# Mutating a minibinder against Legionella lumazine synthase

The target is 6,7-dimethyl-8-ribityllumazine synthase from Legionella.

Target sequence: MKHIKVSPNEVVHSFPIAIVVSRFNDAVTQELQKGAIERLKERGFTSQDITVIEVPGAVEIPLIVKQVALSGDVKVIIAQGAVIRGDTSHYDYVCEQVSNGCQRVALDHNIPVIFGILTTENEEQAWDRLGGSHGHKGRDAADCAIEMYQIRQQLEQLYKL

Starting binder: NPFGLNPEQYLQYLRIVRRGLRFIAHAIESTSKTGFSDEERAAVVEVEVRQAARAVEQFLKEQ

This is the structural model for those sequences.
């Protein structure tokens, strides 16, 4: 039995990475971005490894993620945004559109797209996931990006693709 | 040009090659900073070399 295991080390080798982050709900999305960047730097990344692309809202994320994937310039993309339910029926539609769009890019272009977009019923729930009772979604996205890169590295070594 | 590429295809070919070389150089530099063993560094760099070669091969196949 072969078991792919990621490195237990806190500091890892870095790789070129992009963050596509929406401005809508900017207090929340700025904290998402801050958490991801701080965590990447704690894990051995420098500012030279990280590219940040800001877009107006969450619905614009998948198109720009696709353009970044097509460039071939990064190994992983983190998608960050906040979709907070309002009084309209658009919440579910927006969440599905963004999640399906990001997933399609990842599969079509064979690149990890880390879904670091908060989809919450209200702003209080969003802040609970930004260093509150439910951890920090921005920091979690950085850790997920590193793990996905390491898994894919080990798969390349195993199968000699 | 050994592949018969038109000028636009040739520019894209050069971009893909440069990108692969940039990833290899990055892997060499970043693994020197993390205390990787020589064997671990070689494994990481080998993956980048294989990926760079595959990207070129895939581009040429699609033309």
């Amino acid at each position: 039995m072969k078991h792919i295991k990621v490195s237990p080390n806190e500091v890892v080798h870095s790789f070129p990475i992009a963050i596509v982050v929406s401005r809508f709900n900017d207090a929340v999305t700025q904290e998402l971005q801050k958490g991801a960047i701080e965590r990447l730097k704690e894990r051995g990344f420098t500012s030279q490894d990280i590219t940040v692309i800001e877009v107006p809202g969450a619905v614009e994320i998948p198109l720009i993620v696709k353009q970044v994937a097509l460039s071939g310039d990064v190994k992983v993309i983190i998608a960050q945004g906040a979709v907070i339910r309002g009084d309209t029926s658009h919440y579910d539609y927006v969440c599905e559109q963004v999640s399906n769009g990001c997933q399609r890019v990842a599969l079509d272009h064979n690149i990890p797209v880390i879904f670091g977009i908060l989809t919450t019923e209200n702003e209080e729930q969003a802040w609970d996931r930004l260093g509150g009772s439910h951890g920090h979604k921005g920091r979690d996205a950085a850790d997920c990006a590193i793990e996905m890169y390491q898994i894919r590295q080990q798969l390349e070594q195993l199968y000699k693709l | 040009n050994p592949f018969g590429l038109n000028p636009e295809q040739y520019l894209q070919y050069l971009r893909i090659v440069r990108r692969g070389l940039r990833f290899i150089a990055h892997a060499i530099e970043s693994t020197s900073k993390t205390g990787f063993s020589d064997e671990e560094r070689a494994a990481v760099v080998e993956v980048e070399v294989r990926q760079a070669a595959r990207a070129v091969e895939q581009f040429l196949k699609e033309q």

All structures and outcomes here are computed predictions, not experimental measurements.

## The first helix and the loop

Trial 1. The binder's S30 rests against target H13 and S14 and hydrogen-bonds to the S14 backbone. Is S30Q a good idea or a bad idea for binding?

Result: Neither, really. Predicted binding holds steady. Q30 still touches H13 and bonds to S14, while binder H26 loses contact with target P16. The exchange seems even, and S30 stays.

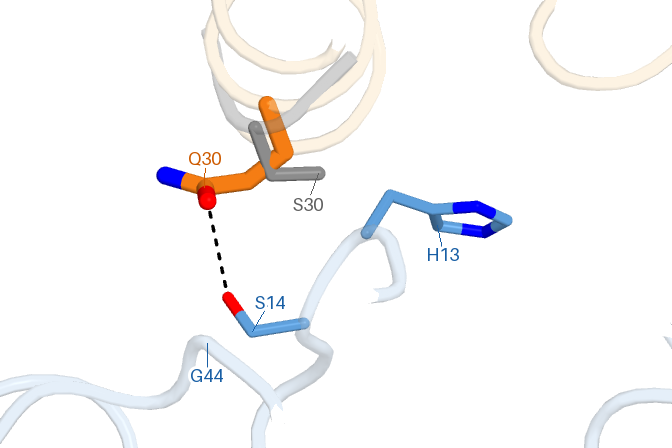
S30Q with target H13, S14 and G44, the old side chain in gray, the new in orange and the target in blue. Each close-up shows one of several predicted models, with close polar atoms joined by dashes; the description keeps to bonds found in a majority of the models.

Trial 2. Binder H26 lies against target S14, F15 and P16 and hydrogen-bonds to D49, while F36, in the binder's loop, touches target H13. Can H26Y/F36Y be regarded as beneficial?

Result: Yes, it is predicted to be beneficial, and becomes the best design so far. Y26 contacts F15, P16 and D49, keeping the D49 bond. Y36 adds hydrogen bonds to the side chain and backbone of H13. Either tyrosine could be responsible.

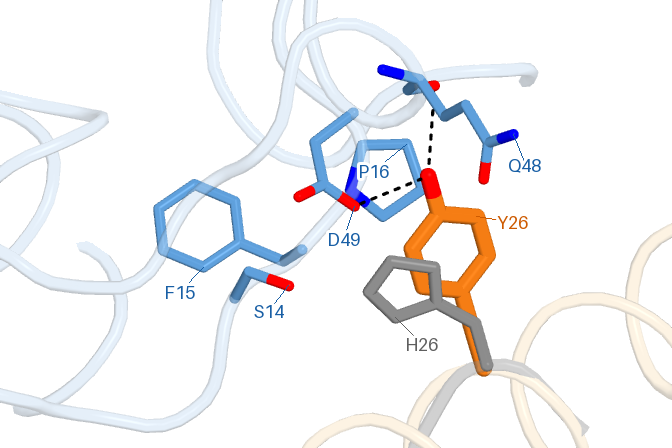
H26Y with target S14, F15, P16, Q48 and D49.

Trial 3. Binder R19 bonds to the backbone of target S71 and G72, and binder R22 grazes target D73. Up, down or flat: how does R19Q/R22N affect binding?

Result: Flat, as modelled, so both arginines stay. Q19 bonds to the S71 backbone and D73, N22 has no lasting contact, and binder R15 reaches the S71 backbone. The new bonds may offset the losses.

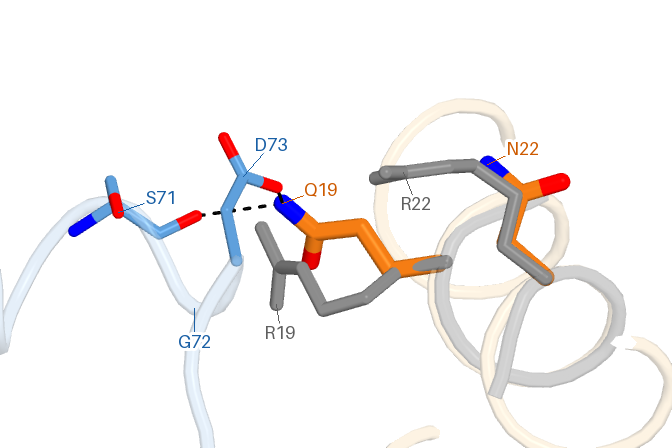
R19Q/R22N with target S71, G72 and D73.

Trial 4. Binder Y26 contacts target F15, P16 and D49. Is the reversal Y26H a good idea or a bad one?

Result: Neither; computed binding is about the same, and Y26 stays. Histidine also covers F15 and P16, and bonds to target S14 and D49. Since either ring serves, the earlier gain probably comes from F36Y.

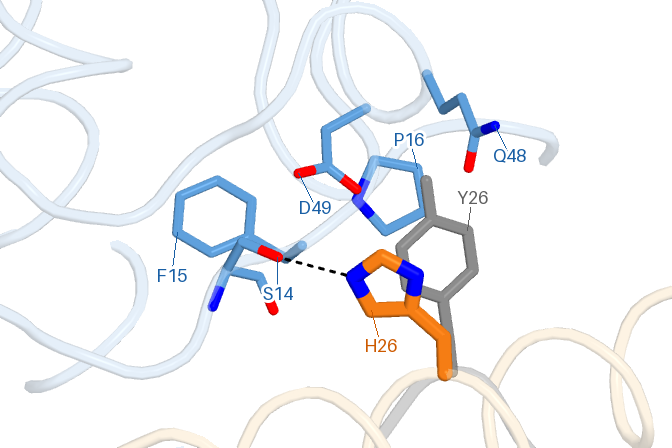
Y26H with target S14, F15, P16, Q48 and D49.

## Charged positions on both helices

Trial 5. E40, on the binder's second helix, makes no stable contact with the target. Does E40K count as beneficial?

Result: Yes, predicted binding improves, and K40 is carried forward. It has no stable contact either, and binder T34 loses touch with target V12, so contacts do not explain the gain. Longer-range electrostatics is one possibility.

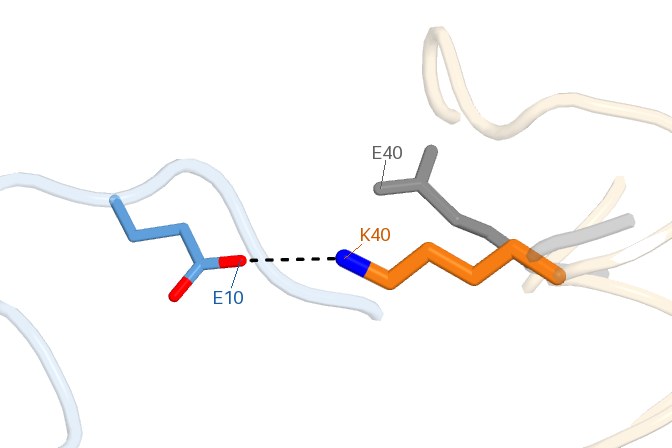
E40K with target E10.

Trial 6. In the best design so far, binder R22 bonds to the backbone of target D73. Does R22A send binding up, down or leave it flat?

Result: Flat, by prediction, and R22 stays. Alanine makes no lasting contact, suggesting that the arginine's bond contributes little.

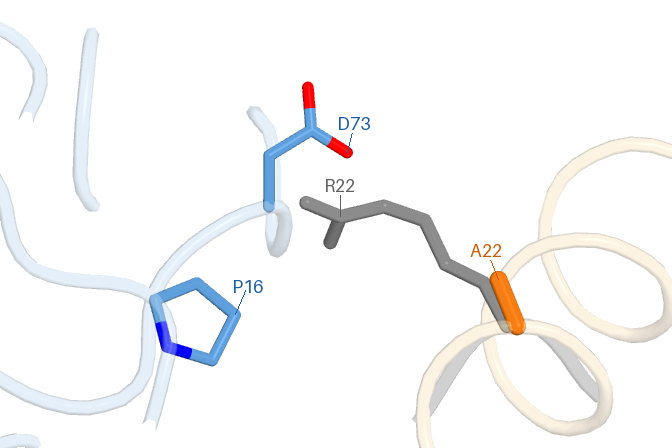
R22A with target P16 and D73.

Trial 7. Binder E48 forms a salt bridge with target K75. E48D: good idea or bad?

Result: Neither, really. Modelled affinity holds, and E48 stays. The shorter acid still reaches K75, and binder R50 gains a bond to the backbone of target K160. Length appears negotiable here.

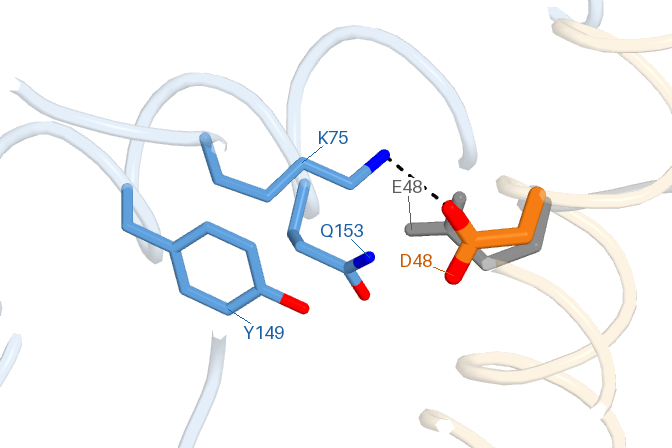
E48D with target K75, Y149 and Q153.

Trial 8. Binder T34 leans on target H13, while binder K40 has no regular partner. Is T34S/K40E beneficial for engaging the target?

Result: No, it is predicted to be detrimental, and is dropped. S34 keeps the H13 contact and adds a backbone bond, and E40 remains unengaged. Undoing the helpful E40K is the likely cause, though T34S is not tested alone.

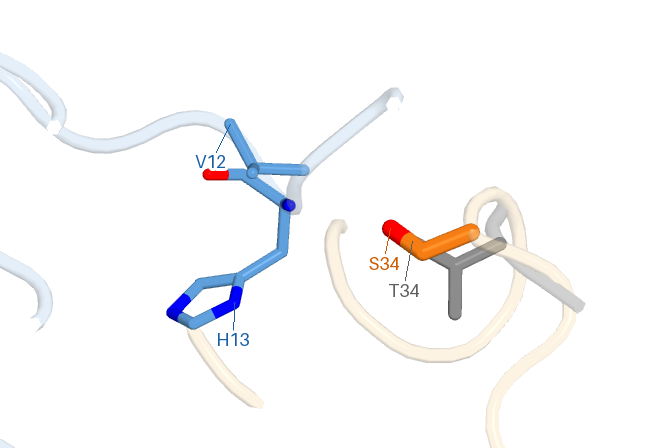
T34S with target V12 and H13.

Trial 9. Return to binder R22 and its bond to the backbone of target D73. Up, down or flat for R22Q?

Result: Flat, as computed, so R22 remains. Glutamine, like alanine, finds no steady partner, again implying that the bond is dispensable.

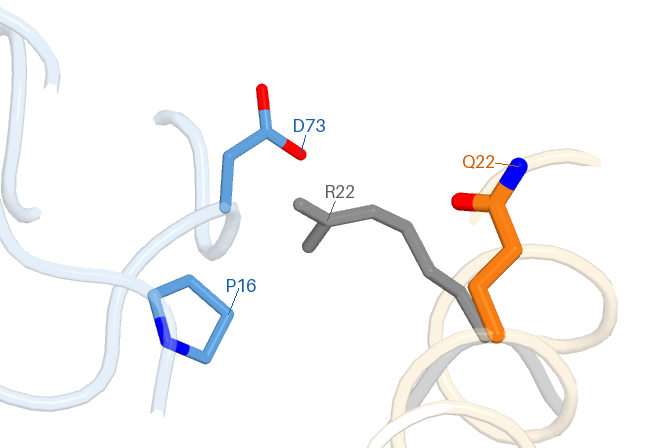
R22Q with target P16 and D73.

Trial 10. Binder E48 pairs with the positive charge of target K75. Is E48A a good idea or a bad idea?

Result: A bad idea; predicted binding drops sharply, and E48 stays. The variant cannot be placed reliably on the target, so its contacts are unknown. Since aspartate is tolerated, the negative charge is probably what matters.

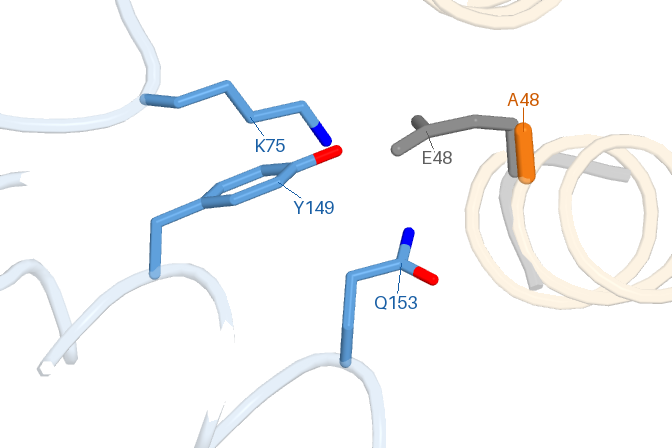
E48A, laid onto the earlier design's pose, with target K75, Y149 and Q153.

## Around target H13

Trial 11. Binder T31 and Y36 both touch target H13, and Y36 also hydrogen-bonds to it. Can T31Y/Y36T be called beneficial?

Result: No, it is predicted to be strongly detrimental, and is discarded. Y31 touches H13, but T36 disengages, and binder T34 and V44 lose H13 too. New bonds from binder S30 and R50 do not compensate. Packing around H13 seems disrupted, perhaps by both mutations.

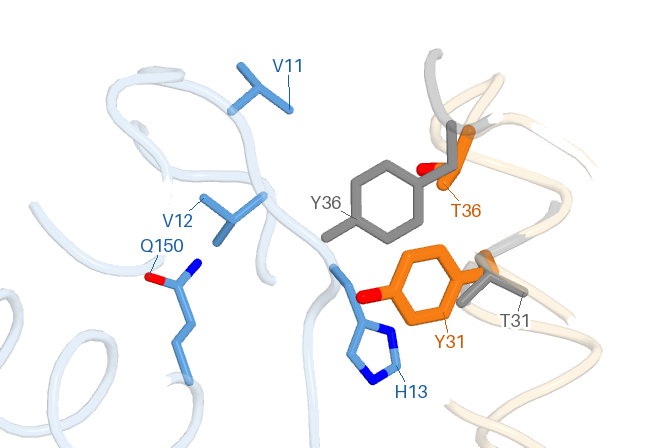
T31Y/Y36T with target V11, V12, H13 and Q150.

Trial 12. Binder Y36 offers target H13 both a ring and a hydroxyl. Up, down or flat with Y36L?

Result: Down, in the prediction, so Y36 stays. Leucine only brushes H13, and its side chain cannot hydrogen-bond. Hydrophobicity alone appears insufficient.

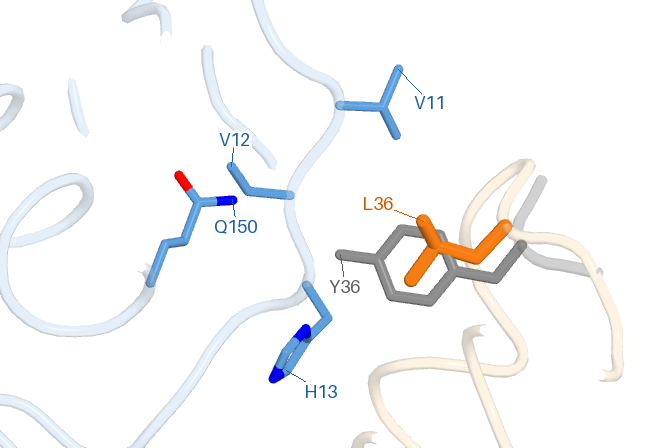
Y36L with target V11, V12, H13 and Q150.

Trial 13. Binder Y36 holds target H13, and binder A43 scarcely reaches target Q157. Y36E/A43L: good idea or bad?

Result: Bad; modelled binding drops, and neither mutation is kept. L43 settles against Q157, but E36 leaves H13 and only skims target N9. The loss at H13 may outweigh the added packing.

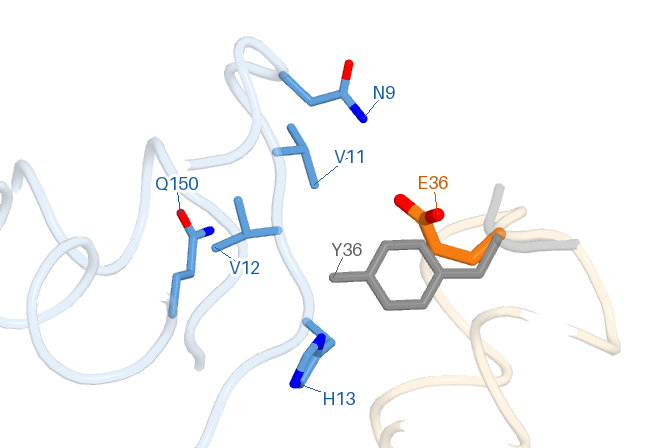
Y36E with target N9, V11, V12, H13 and Q150.

Trial 14. Binder F23 nestles against target P16 and G72 through K75, and binder T31 touches target H13. Is F23Y/T31I beneficial?

Result: No, it is computed to be detrimental, and is set aside. I31 still touches H13. Y23 bonds to the backbone of target G72, D73 and V74 but loses its packing against V74. Burying a hydroxyl may cost more than those bonds repay, although T31I could also be responsible.

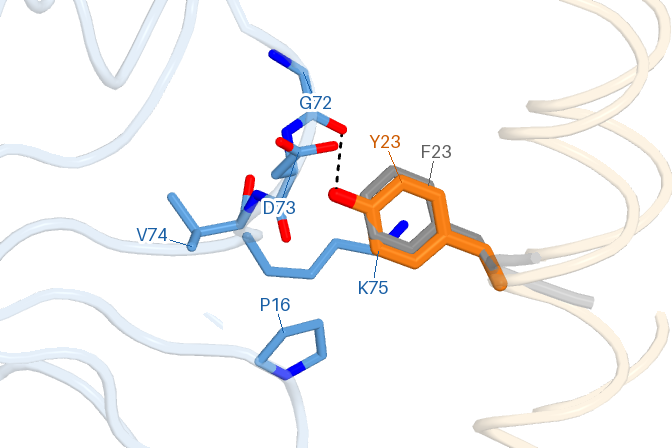
F23Y with target P16, G72, D73, V74 and K75.

Trial 15. Take binder Y36 again, bonded to target H13. Up, down or flat for Y36E alone?

Result: Down, as predicted, and Y36 remains. E36 again just grazes target N9, so the loss does not require A43L. Polarity without the ring seems no substitute for tyrosine.

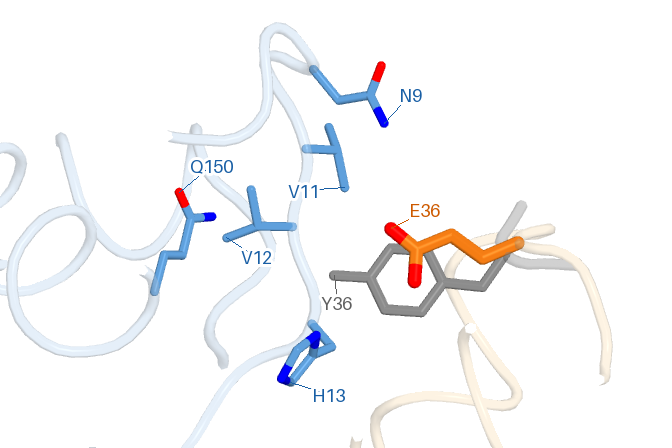
Y36E with target N9, V11, V12, H13 and Q150.

## Beside target P16

Trial 16. Binder Y26 covers target F15 and P16 and bonds to D49, while binder S30 bonds to the backbone of target S14. Is Y26F/S30F a good idea or a bad one?

Result: A bad one; predicted binding falls steeply, and the pair is rejected. Both bonds vanish, and F26 touches only P16. F30 spreads over target V12, H13, S14 and G44, while binder Y36 loses its packing and backbone bond with H13. Crowding by F30, the missing hydroxyls, or both could be the cause.

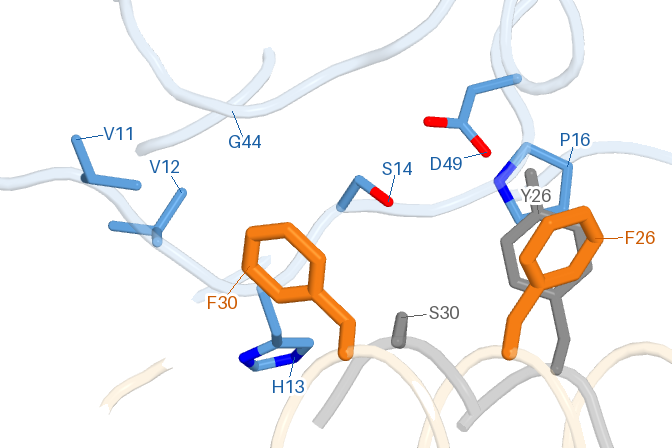
Y26F/S30F with target V12, H13, S14, P16, G44 and D49.

Trial 17. Binder R22 still bonds to the backbone of target D73. Can R22Y be regarded as beneficial?

Result: Yes, predicted affinity rises, and Y22 is kept. Its ring lies against D73, and binder R18 gains a salt bridge to that aspartate. Binder R19 trades contact with target G72 for a bond to the backbone of target A69. Since alanine and glutamine change little, the gain plausibly comes from ring packing and the rearranged arginines.

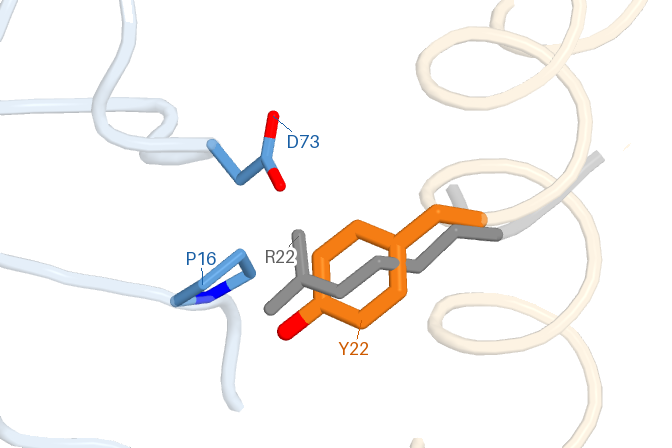
R22Y with target P16 and D73.

## The whole interface

The best design overall carries R22Y/H26Y/F36Y/E40K. It is predicted to bind far better than the start, with a confidently modelled interface.

Final binder: NPFGLNPEQYLQYLRIVRRGLYFIAYAIESTSKTGYSDEKRAAVVEVEVRQAARAVEQFLKEQ

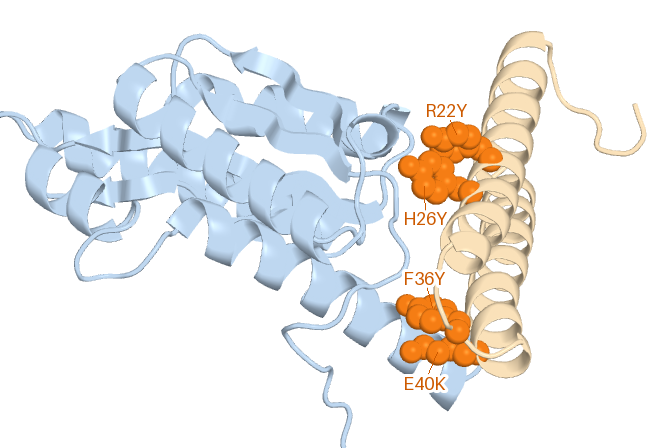
The final complex, with the target pale blue, the binder pale orange and the side chains that differ from the start as orange spheres.

What does this target want from a binder? The predictions favor tyrosine at binder position 36, packing against and hydrogen-bonding to target H13, and an acid of either length at 48, facing target K75. Along the binder's first helix, they favor tyrosine at 22 beside target D73, and a hydrogen-bonding ring, tyrosine or histidine, at 26 for target D49. Lysine is preferred to glutamate at binder position 40, for reasons the contacts do not show.

On the weaker evidence of paired mutations, the predictions also favor keeping the binder's F23 and its small S30 and T31. They argue against removing the charge at 48, replacing the ring at 36, or adding bulk around target H13, even when new contacts appear elsewhere.